# Designing a nanobody against ClpS

The target is the ATP-dependent Clp protease adapter protein ClpS from Pseudomonadota.

Target sequence: MAKTLSRPLLQQQNANRVGPTRKPGLDLLEKDEVKAKRPSMWNIVFYNDDYTSMDFVVFALIGVFHRSTEDALALTLAVHTQGKGIAGTYPFEIAEQKQCEVLLMAKIEEHPLRVEIERV

Starting nanobody, numbered sequentially rather than by an antibody scheme: QVKLEESGGGLVQAGRSLRLSCAASEHLFSTSLLGWFRQAPGKERESVAVISSSGDLTSYADSVKGRFTISRDNAKKTLYLQMNSLKPEDTAVYYCAAFLRLGRSGESWGQGTQVTVSS

Here is the predicted structure of the unmutated complex.
């Protein structure tokens, strides 16, 4: 079910993005069409909980998100102290893939880690 | 029962070294992310150094990189902080901490040991 959590890649963006020149009948809709040609970026967010081990999160950040050792430890501690943290930021399809990968790893290790993606 | 106990603090002249020790219970030592934290008067507690349960991964605050080294002795179930080139701004109460779980209910803290660096 994780594959269906997110919007199509072509639908997102910062308000100022531009794309192909198409004569518009609707101003706001044409800007959204232009923006749809740029990949939208999505944050992958980890939330803390009282059951997931700290080590699991560290190794997931290194293995799935390719964080350096120092970043992974610091981010894990930040998720712990602040309640949540951004594991990485990617285009929608990649963010969905990494979310699913982490959720599968967590299930195998019996961790109830909450991993969500949100549009930047 | 005391699960984490710091020792090795004291008064030391700037430029000198101290080594802090933290004795931990077997369970906390083998399963937790371990770290040293410090709190200076009037400031919030801050992370100094952390080490993974395997001992392979370490992270340091920028202010102590190159001067402090975190390490562990598995046989003695003891976490260490080697503090070299001490500065007056390193003056603080130093705490050993263990983090078993991602949530805050899994934290364990020692009582703290005072380190005072005179200029």
């Amino acid at each position: 079910m994780a594959k269906t959590l997110s919007r199509p890649l072509l639908q997102q963006q910062n308000a100022n993005r531009v794309g192909p020149t198409r004569k518009p009948g609707l101003d706001l809709l044409e800007k959204d069409e232009v923006k749809a040609k740029r990949p939208s970026m999505w944050n992958i967010v980890f939330y803390n909980d009282d059951y997931t081990s700290m080590d699991f999160v560290v190794f997931a950040l290194i293995g799935v998100f390719h964080r350096s050792t120092e970043d992974a430890l610091a981010l894990t501690l930040a998720v712990h102290t602040q309640g949540k943290g951004i594991a990485g930021t990617y285009p929608f399809e990649i963010a969905e893939q990494k979310q699913c990968e982490v959720l599968l790893m967590a299930k195998i290790e019996e961790h109830p880690l909450r991993v969500e993606i949100e549009r930047v | 029962q005391v699960k984490l106990e710091e020792s090795g603090g004291g008064l030391v002249q700037a430029g000198r070294s101290l080594r802090l020790s933290c004795a931990a219970s077997e369970h906390l030592f083998s399963t937790s992310l371990l770290g040293w934290f410090r709190q200076a008067p009037g400031k919030e507690r801050e992370s100094v150094a952390v080490i993974s349960s395997s001992g392979d991964l370490t992270s340091y605050a920028d202010s102590v990189k190159g001067r402090f080294t975190i390490s562990r002795d598995n046989a003695k179930k003891t976490l260490y902080l080697q503090m070299n080139s001490l500065k007056p701004e390193d003056t603080a109460v130093y705490y050993c901490a263990a983090f078993l779980r991602l949530g805050r209910s899994g934290e364990s803290w020692g009582q703290g040991t005072q380190v005072t660096v005179s200029s």

Every structure and outcome here is computed, and no affinity has been measured.

## Round 1

What happens if we change the binder's serine 105 to aspartate, in CDR3?

Prediction: Affinity decreases sharply. Ser105 hydrogen-bonds to the target's Asp50, whereas the variant has no reliable placement, plausibly because the carboxylates repel each other. The starting design remains the parent, the best design so far.

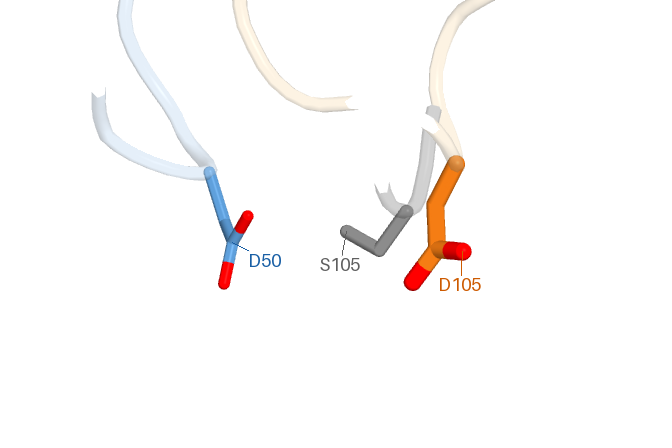
Serine 105 to aspartate beside target Asp50, with the old side chain gray, the new one orange and target residues blue. Each close-up shows one of several predicted models, with close polar atoms joined by dashes; the text counts only contacts that most of the models share.

## Round 2

Suppose we change phenylalanine 99 to isoleucine, leucine 100 to tryptophan and arginine 101 to lysine, all in CDR3. What follows?

Prediction: Affinity increases, and this variant becomes the parent. Ile99 keeps the contacts with target Met54 and His80 but gives up Leu77. Trp100 preserves a backbone hydrogen bond to Met54. Lys101 retains hydrogen bonds to target Tyr51 and His80 while no longer resting against Asp50. These contacts do not explain the gain, and no single change can take the credit.

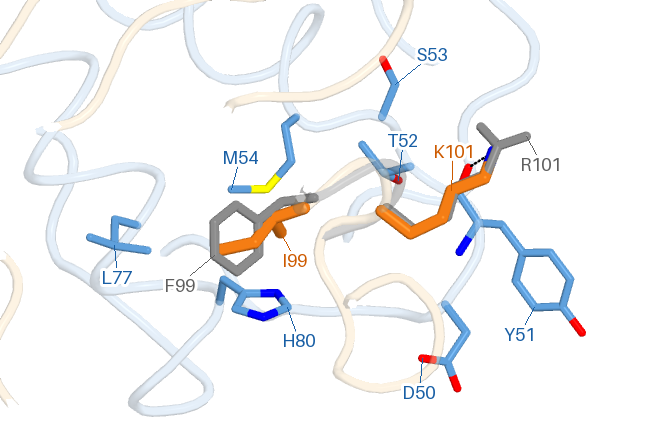
Arginine 101 to lysine and phenylalanine 99 to isoleucine, near target Asp50, Tyr51, Met54 and His80.

## Round 3

How does the new parent respond to changing isoleucine 99 to aspartate?

Prediction: There is a large decrease in affinity. Ile99 lies against target Met54 and His80, and with aspartate no convincing complex emerges. Burying a charge beside methionine probably costs too much in lost hydration.

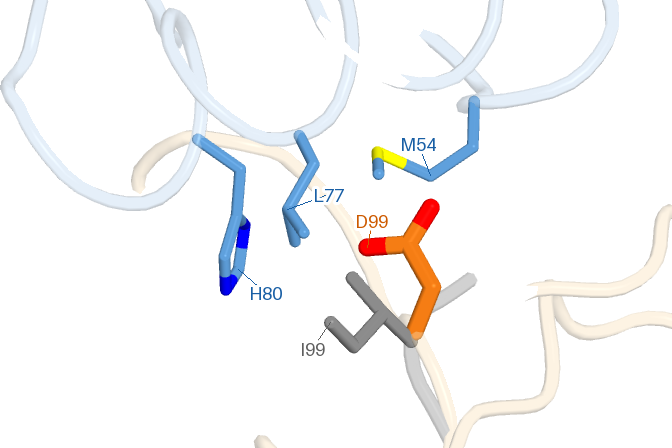
Isoleucine 99 to aspartate, overlaid on the parent's pose near target Met54, Leu77 and His80.

## Round 4

Turning to CDR2, what would you expect from serine 52 to tyrosine?

Prediction: Affinity decreases. Ser52 only grazes target Leu73. Tyrosine reaches Val58, Phe59 and Leu73 and hydrogen-bonds to Asp55, but the binder's Ser53 loses its own bond to Asp55. The ring may disturb its neighbour more than the added contacts repay, so serine stays.

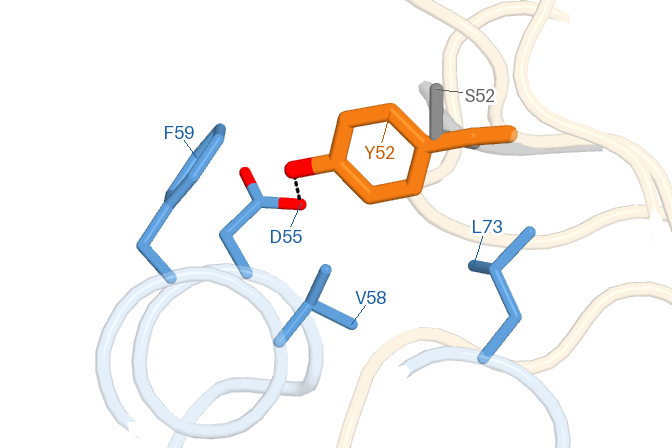
Serine 52 to tyrosine among target Asp55, Val58, Phe59 and Leu73.

## Round 5

Back in CDR3, what about leucine 102 to aspartate?

Prediction: Affinity decreases steeply. Leu102 nestles among target Asn48, Thr52, Val57 and Val79, while its backbone hydrogen-bonds to Thr52 and His80. The variant cannot be placed with confidence, suggesting that this partly nonpolar pocket poorly accommodates a carboxylate.

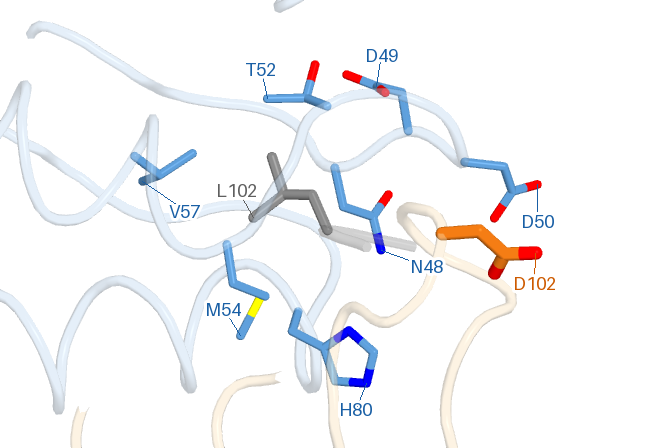
Leucine 102 to aspartate, overlaid on the parent's pose near target Asn48, Thr52, Val57 and His80.

## Round 6

What if we change isoleucine 99 to glutamine, which is polar but uncharged?

Prediction: Affinity decreases greatly. No dependable arrangement replaces isoleucine's packing against target Met54 and His80. Since aspartate fares similarly, the likely problem is the loss of a nonpolar surface, with or without a charge.

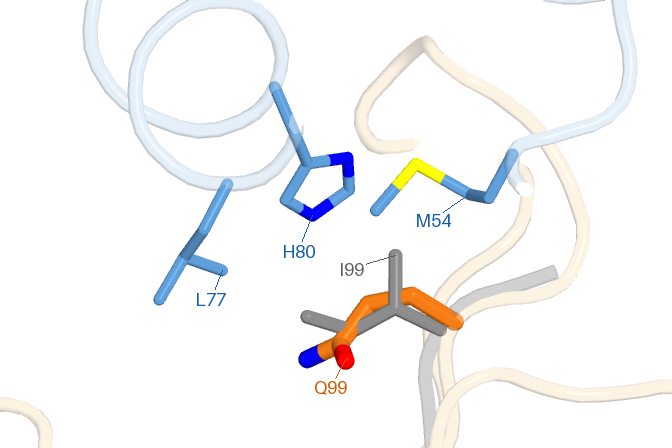
Isoleucine 99 to glutamine beside target Met54, Leu77 and His80.

## Round 7

What comes of combining serine 53 to alanine in CDR2 with leucine 102 to valine and serine 105 to tyrosine in CDR3?

Prediction: A large decrease in affinity follows, and the binding geometry is uncertain. Alanine lacks the hydroxyl that Ser53 offers target Asp55, valine has less reach into the pocket, and tyrosine puts a bulky ring where Ser105 bonds to target Asp50. Any of these could contribute.

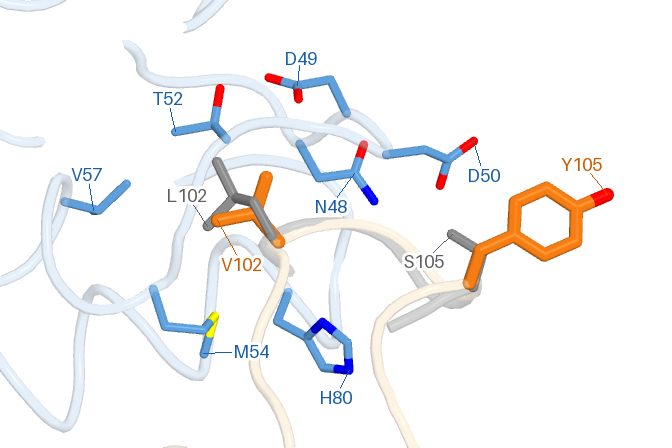
Leucine 102 to valine and serine 105 to tyrosine, near target Asn48, Asp50, Thr52 and Val57.

## Round 8

How does leucine 102 to methionine, another nonpolar residue, compare with the parent?

Prediction: Affinity decreases. Methionine keeps leucine's contacts and adds target Met54 and Thr76, but the binder's Ser105 loses its packing and backbone hydrogen bond to target Asp50. The longer, more flexible side chain may shift the loop. Leucine is retained.

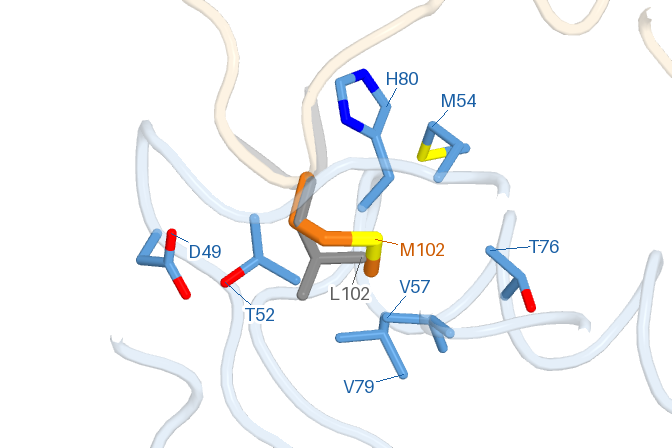
Leucine 102 to methionine among target Thr52, Met54, Val57, Thr76 and Val79.

## Round 9

What does valine 50 to tryptophan do in CDR2?

Prediction: It decreases affinity substantially. Val50 sits against target Leu73, whereas tryptophan meets Leu77 instead. Both contacts are nonpolar, so size is the likelier problem: the indole may not fit where valine does.

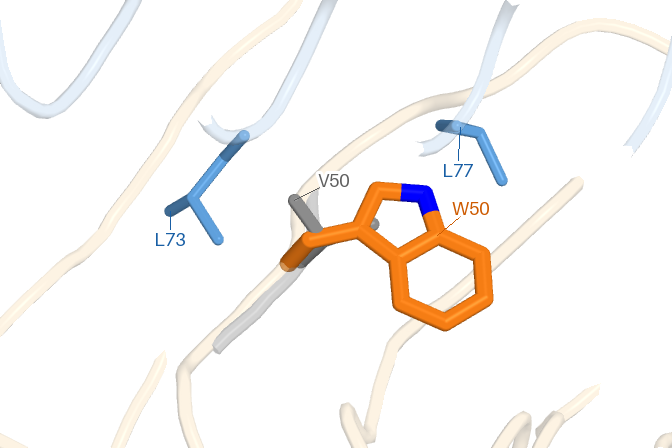
Valine 50 to tryptophan beside target Leu73 and Leu77.

## Round 10

Now take serine 53 to proline and threonine 58 to aspartate in CDR2, plus arginine 104 to isoleucine in CDR3. Which way does the prediction move?

Prediction: Affinity decreases sharply. Pro53 loses serine's hydrogen bond to target Asp55, while binder positions 58 and 104 only skim the target before and after. CDR3 also rearranges. Lys101 bonds to the backbone of target Asp50 instead of Tyr51, and although Leu102 gains packing against Asp49 and His80, both binder residues lose their backbone bonds to His80. The lost bonds may matter, but the responsible change is not isolated.

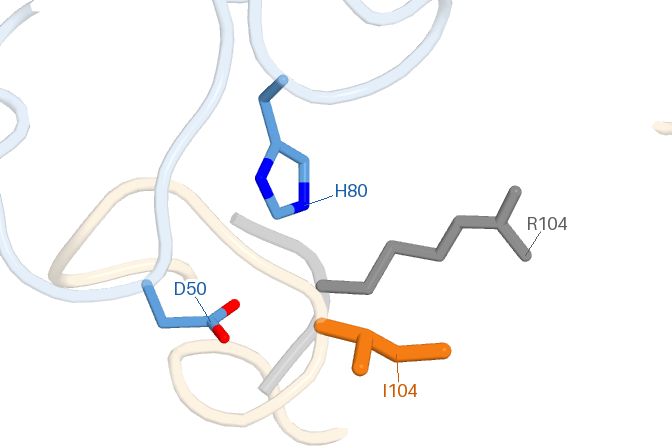
Arginine 104 to isoleucine near target Asp50 and His80.

## Round 11

Does trimming one carbon, isoleucine 99 to valine, make a difference?

Prediction: Affinity decreases. Valine still touches target Met54 and His80, so the contacts alone give no explanation. Perhaps the smaller side chain fills the space less snugly. The parent keeps Ile99.

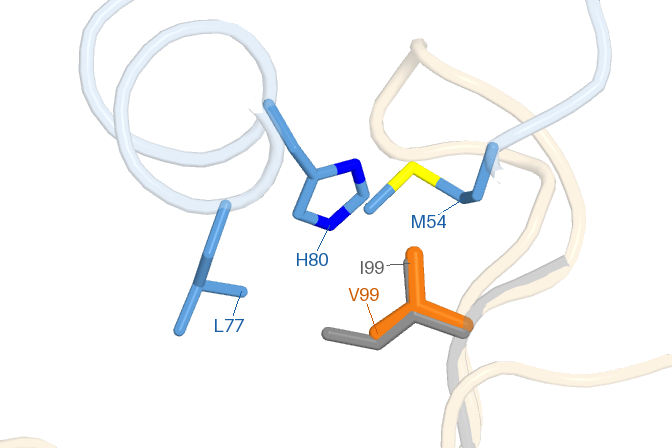
Isoleucine 99 to valine beside target Met54, Leu77 and His80.

## Round 12

What would leucine 102 to proline do?

Prediction: The decrease in affinity is large, and no credible pose appears. Proline restricts the backbone and lacks an amide hydrogen, which could disrupt Leu102's backbone pairing with target Thr52. It also has less reach toward Val57 and Val79.

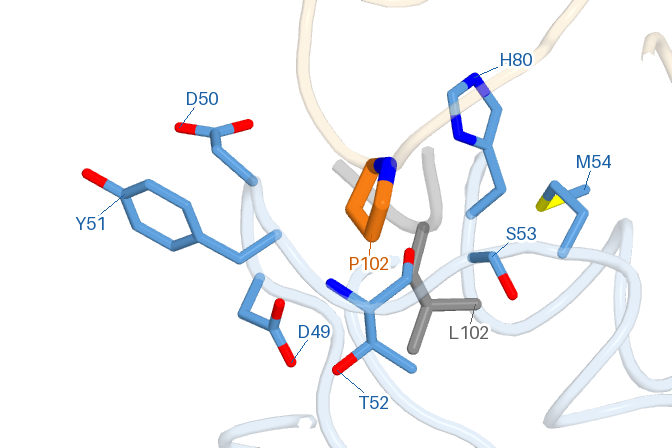
Leucine 102 to proline, overlaid on the parent's pose near target Asp49, Thr52, Met54 and His80.

## Round 13

Consider leucine 33 to isoleucine in CDR1, with leucine 102 to lysine and glycine 103 to tyrosine in CDR3. What is your guess?

Prediction: Affinity decreases greatly. In the parent, Leu33 touches target Leu73, Leu102 occupies its pocket, and Gly103 pairs with the backbone of target Asp49. The variant has no trustworthy placement. A buried lysine or a crowded loop could be responsible, though the effects cannot be separated.

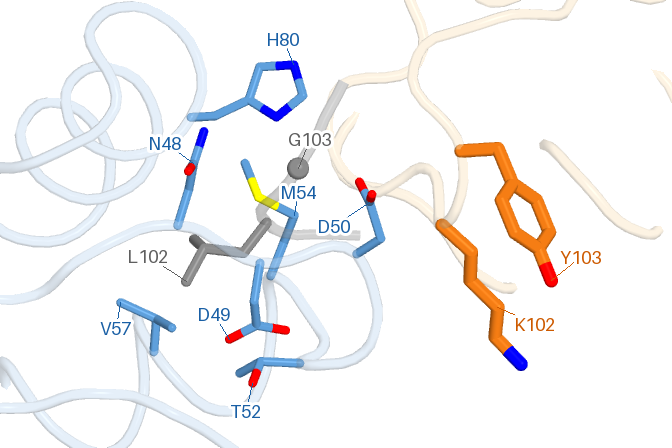
Leucine 102 to lysine and glycine 103 to tyrosine, overlaid on the parent's pose near target Asn48, Asp49, Thr52 and Val57.

## Round 14

And glycine 103 to histidine, on its own?

Prediction: Affinity decreases steeply, leaving the complex poorly defined. Glycine takes little room and allows backbone angles that other residues disfavor. Either property may be what lets the loop hydrogen-bond to target Asp49.

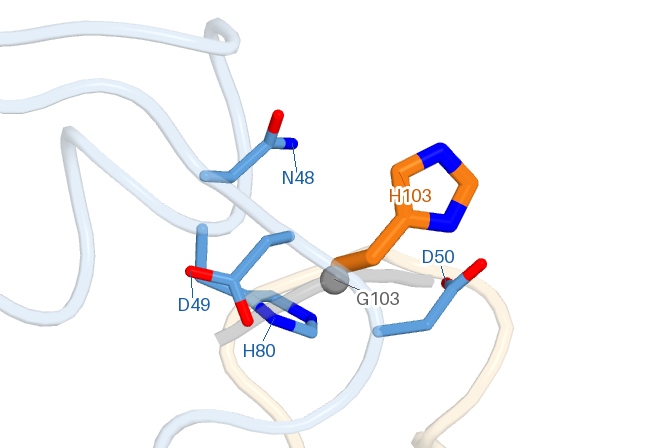
Glycine 103 to histidine near target Asn48, Asp49, Asp50 and His80.

## Round 15

What if leucine 57 to phenylalanine and serine 59 to phenylalanine in CDR2 accompany isoleucine 99 to valine?

Prediction: Affinity shows a large decrease. Phe57 adds target Val58, Phe59 and Ile62 to its position's contacts with Thr69 and Leu73. The binder's Phe59 adds target Ala74 to Glu70 and Leu73, and Val99 keeps isoleucine's partners. However, the binder's Val50 loses Leu73, perhaps through crowding. Val99 is unfavorable alone, and the rings may add to the cost, but neither is tested separately.

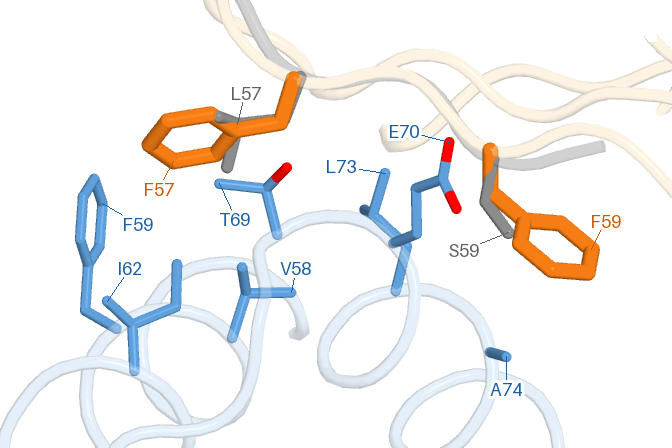
Leucine 57 to phenylalanine and serine 59 to phenylalanine, against target Val58, Phe59, Ile62, Glu70 and Leu73.

## Round 16

What do you expect from leucine 57 to tyrosine alone?

Prediction: Affinity increases, making this variant the parent. Tyr57 keeps leucine's contacts with target Thr69 and Leu73 and also reaches Ile62. Its broad ring probably covers this helical surface better, and no hydrogen bond from its hydroxyl appears.

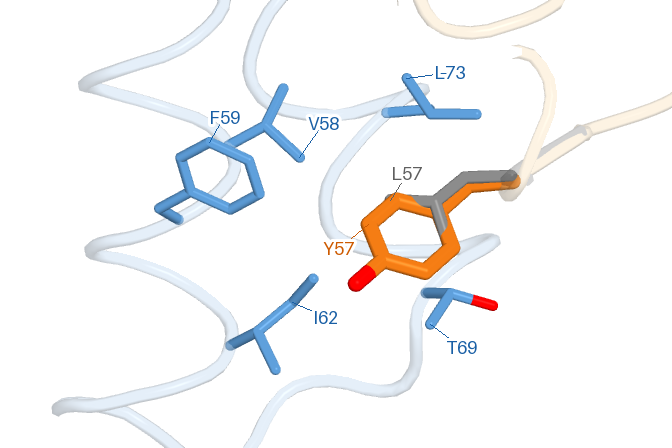
Leucine 57 to tyrosine beside target Ile62, Thr69 and Leu73.

## Round 17

With Tyr57 in place, how does leucine 102 to histidine fare?

Prediction: Affinity decreases. His102 stays in the pocket and hydrogen-bonds to target Asn48, but loses leucine's backbone bond to His80. Nearby, binder Gly103 gains a bond to Asn48, Lys101 trades its bond to His80 for one to target Asp50, and Ser105 loses its bonds to Asp50. The new network apparently does not repay what is lost, so leucine stays.

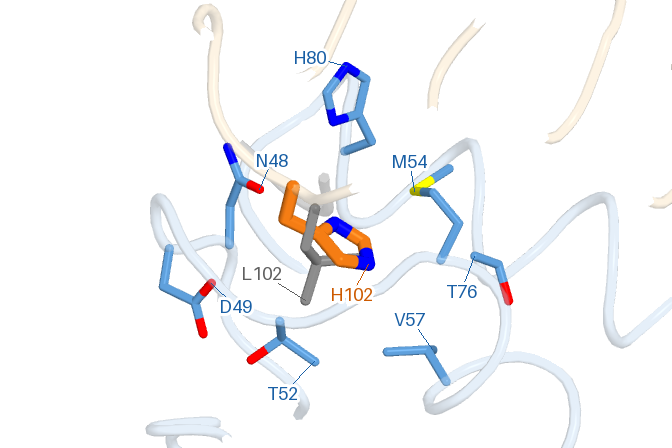
Leucine 102 to histidine among target Asn48, Thr52, Met54, Val57 and His80.

## Round 18

What happens with leucine 102 to tryptophan?

Prediction: Affinity decreases sharply. Leucine fits between target Asn48, Thr52, Val57 and Val79, whereas the variant finds no reliable pose. The indole is probably too large for the pocket.

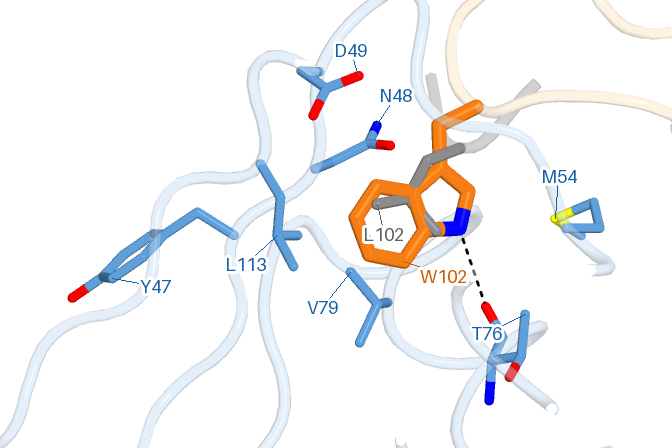
Leucine 102 to tryptophan near target Tyr47, Asn48, Met54, Val79 and Leu113.

## What ClpS wants from a binder

The best design carries phenylalanine 99 to isoleucine, leucine 100 to tryptophan and arginine 101 to lysine from round 2, plus leucine 57 to tyrosine from round 16. Its predicted affinity is much higher than the starting design's, and its interface is modelled with moderate confidence.

Final sequence: QVKLEESGGGLVQAGRSLRLSCAASEHLFSTSLLGWFRQAPGKERESVAVISSSGDYTSYADSVKGRFTISRDNAKKTLYLQMNSLKPEDTAVYYCAAIWKLGRSGESWGQGTQVTVSS

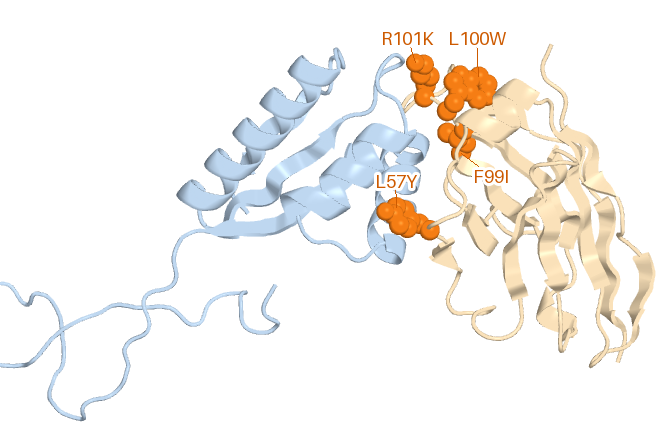
The final complex, with the target pale blue, the binder pale orange and side chains that differ from the start as orange spheres.

The predictions favor a CDR3 whose backbone hydrogen-bonds along the target from Asp49 to Met54 and to His80. On the binder, they favor leucine at 102 for the pocket, glycine at 103, nonpolar isoleucine at 99, and serine at 105 facing target Asp50. Trp100 and Lys101 are supported only together with Ile99.

In CDR2, the predictions favor tyrosine at 57 against target Ile62, Thr69 and Leu73, compact residues at 50 and 52, and a preserved bond from Ser53 to target Asp55. Binder Phe37, Lys65 and Glu107 meet target Leu77, Glu70 and His80 respectively, though their importance is untested.

The predictions disfavor polar residues at 99, aspartate at 105, histidine at 103, and charge, proline or extra bulk at 102. Added contacts tend not to raise predicted affinity when they cost neighbouring residues their own.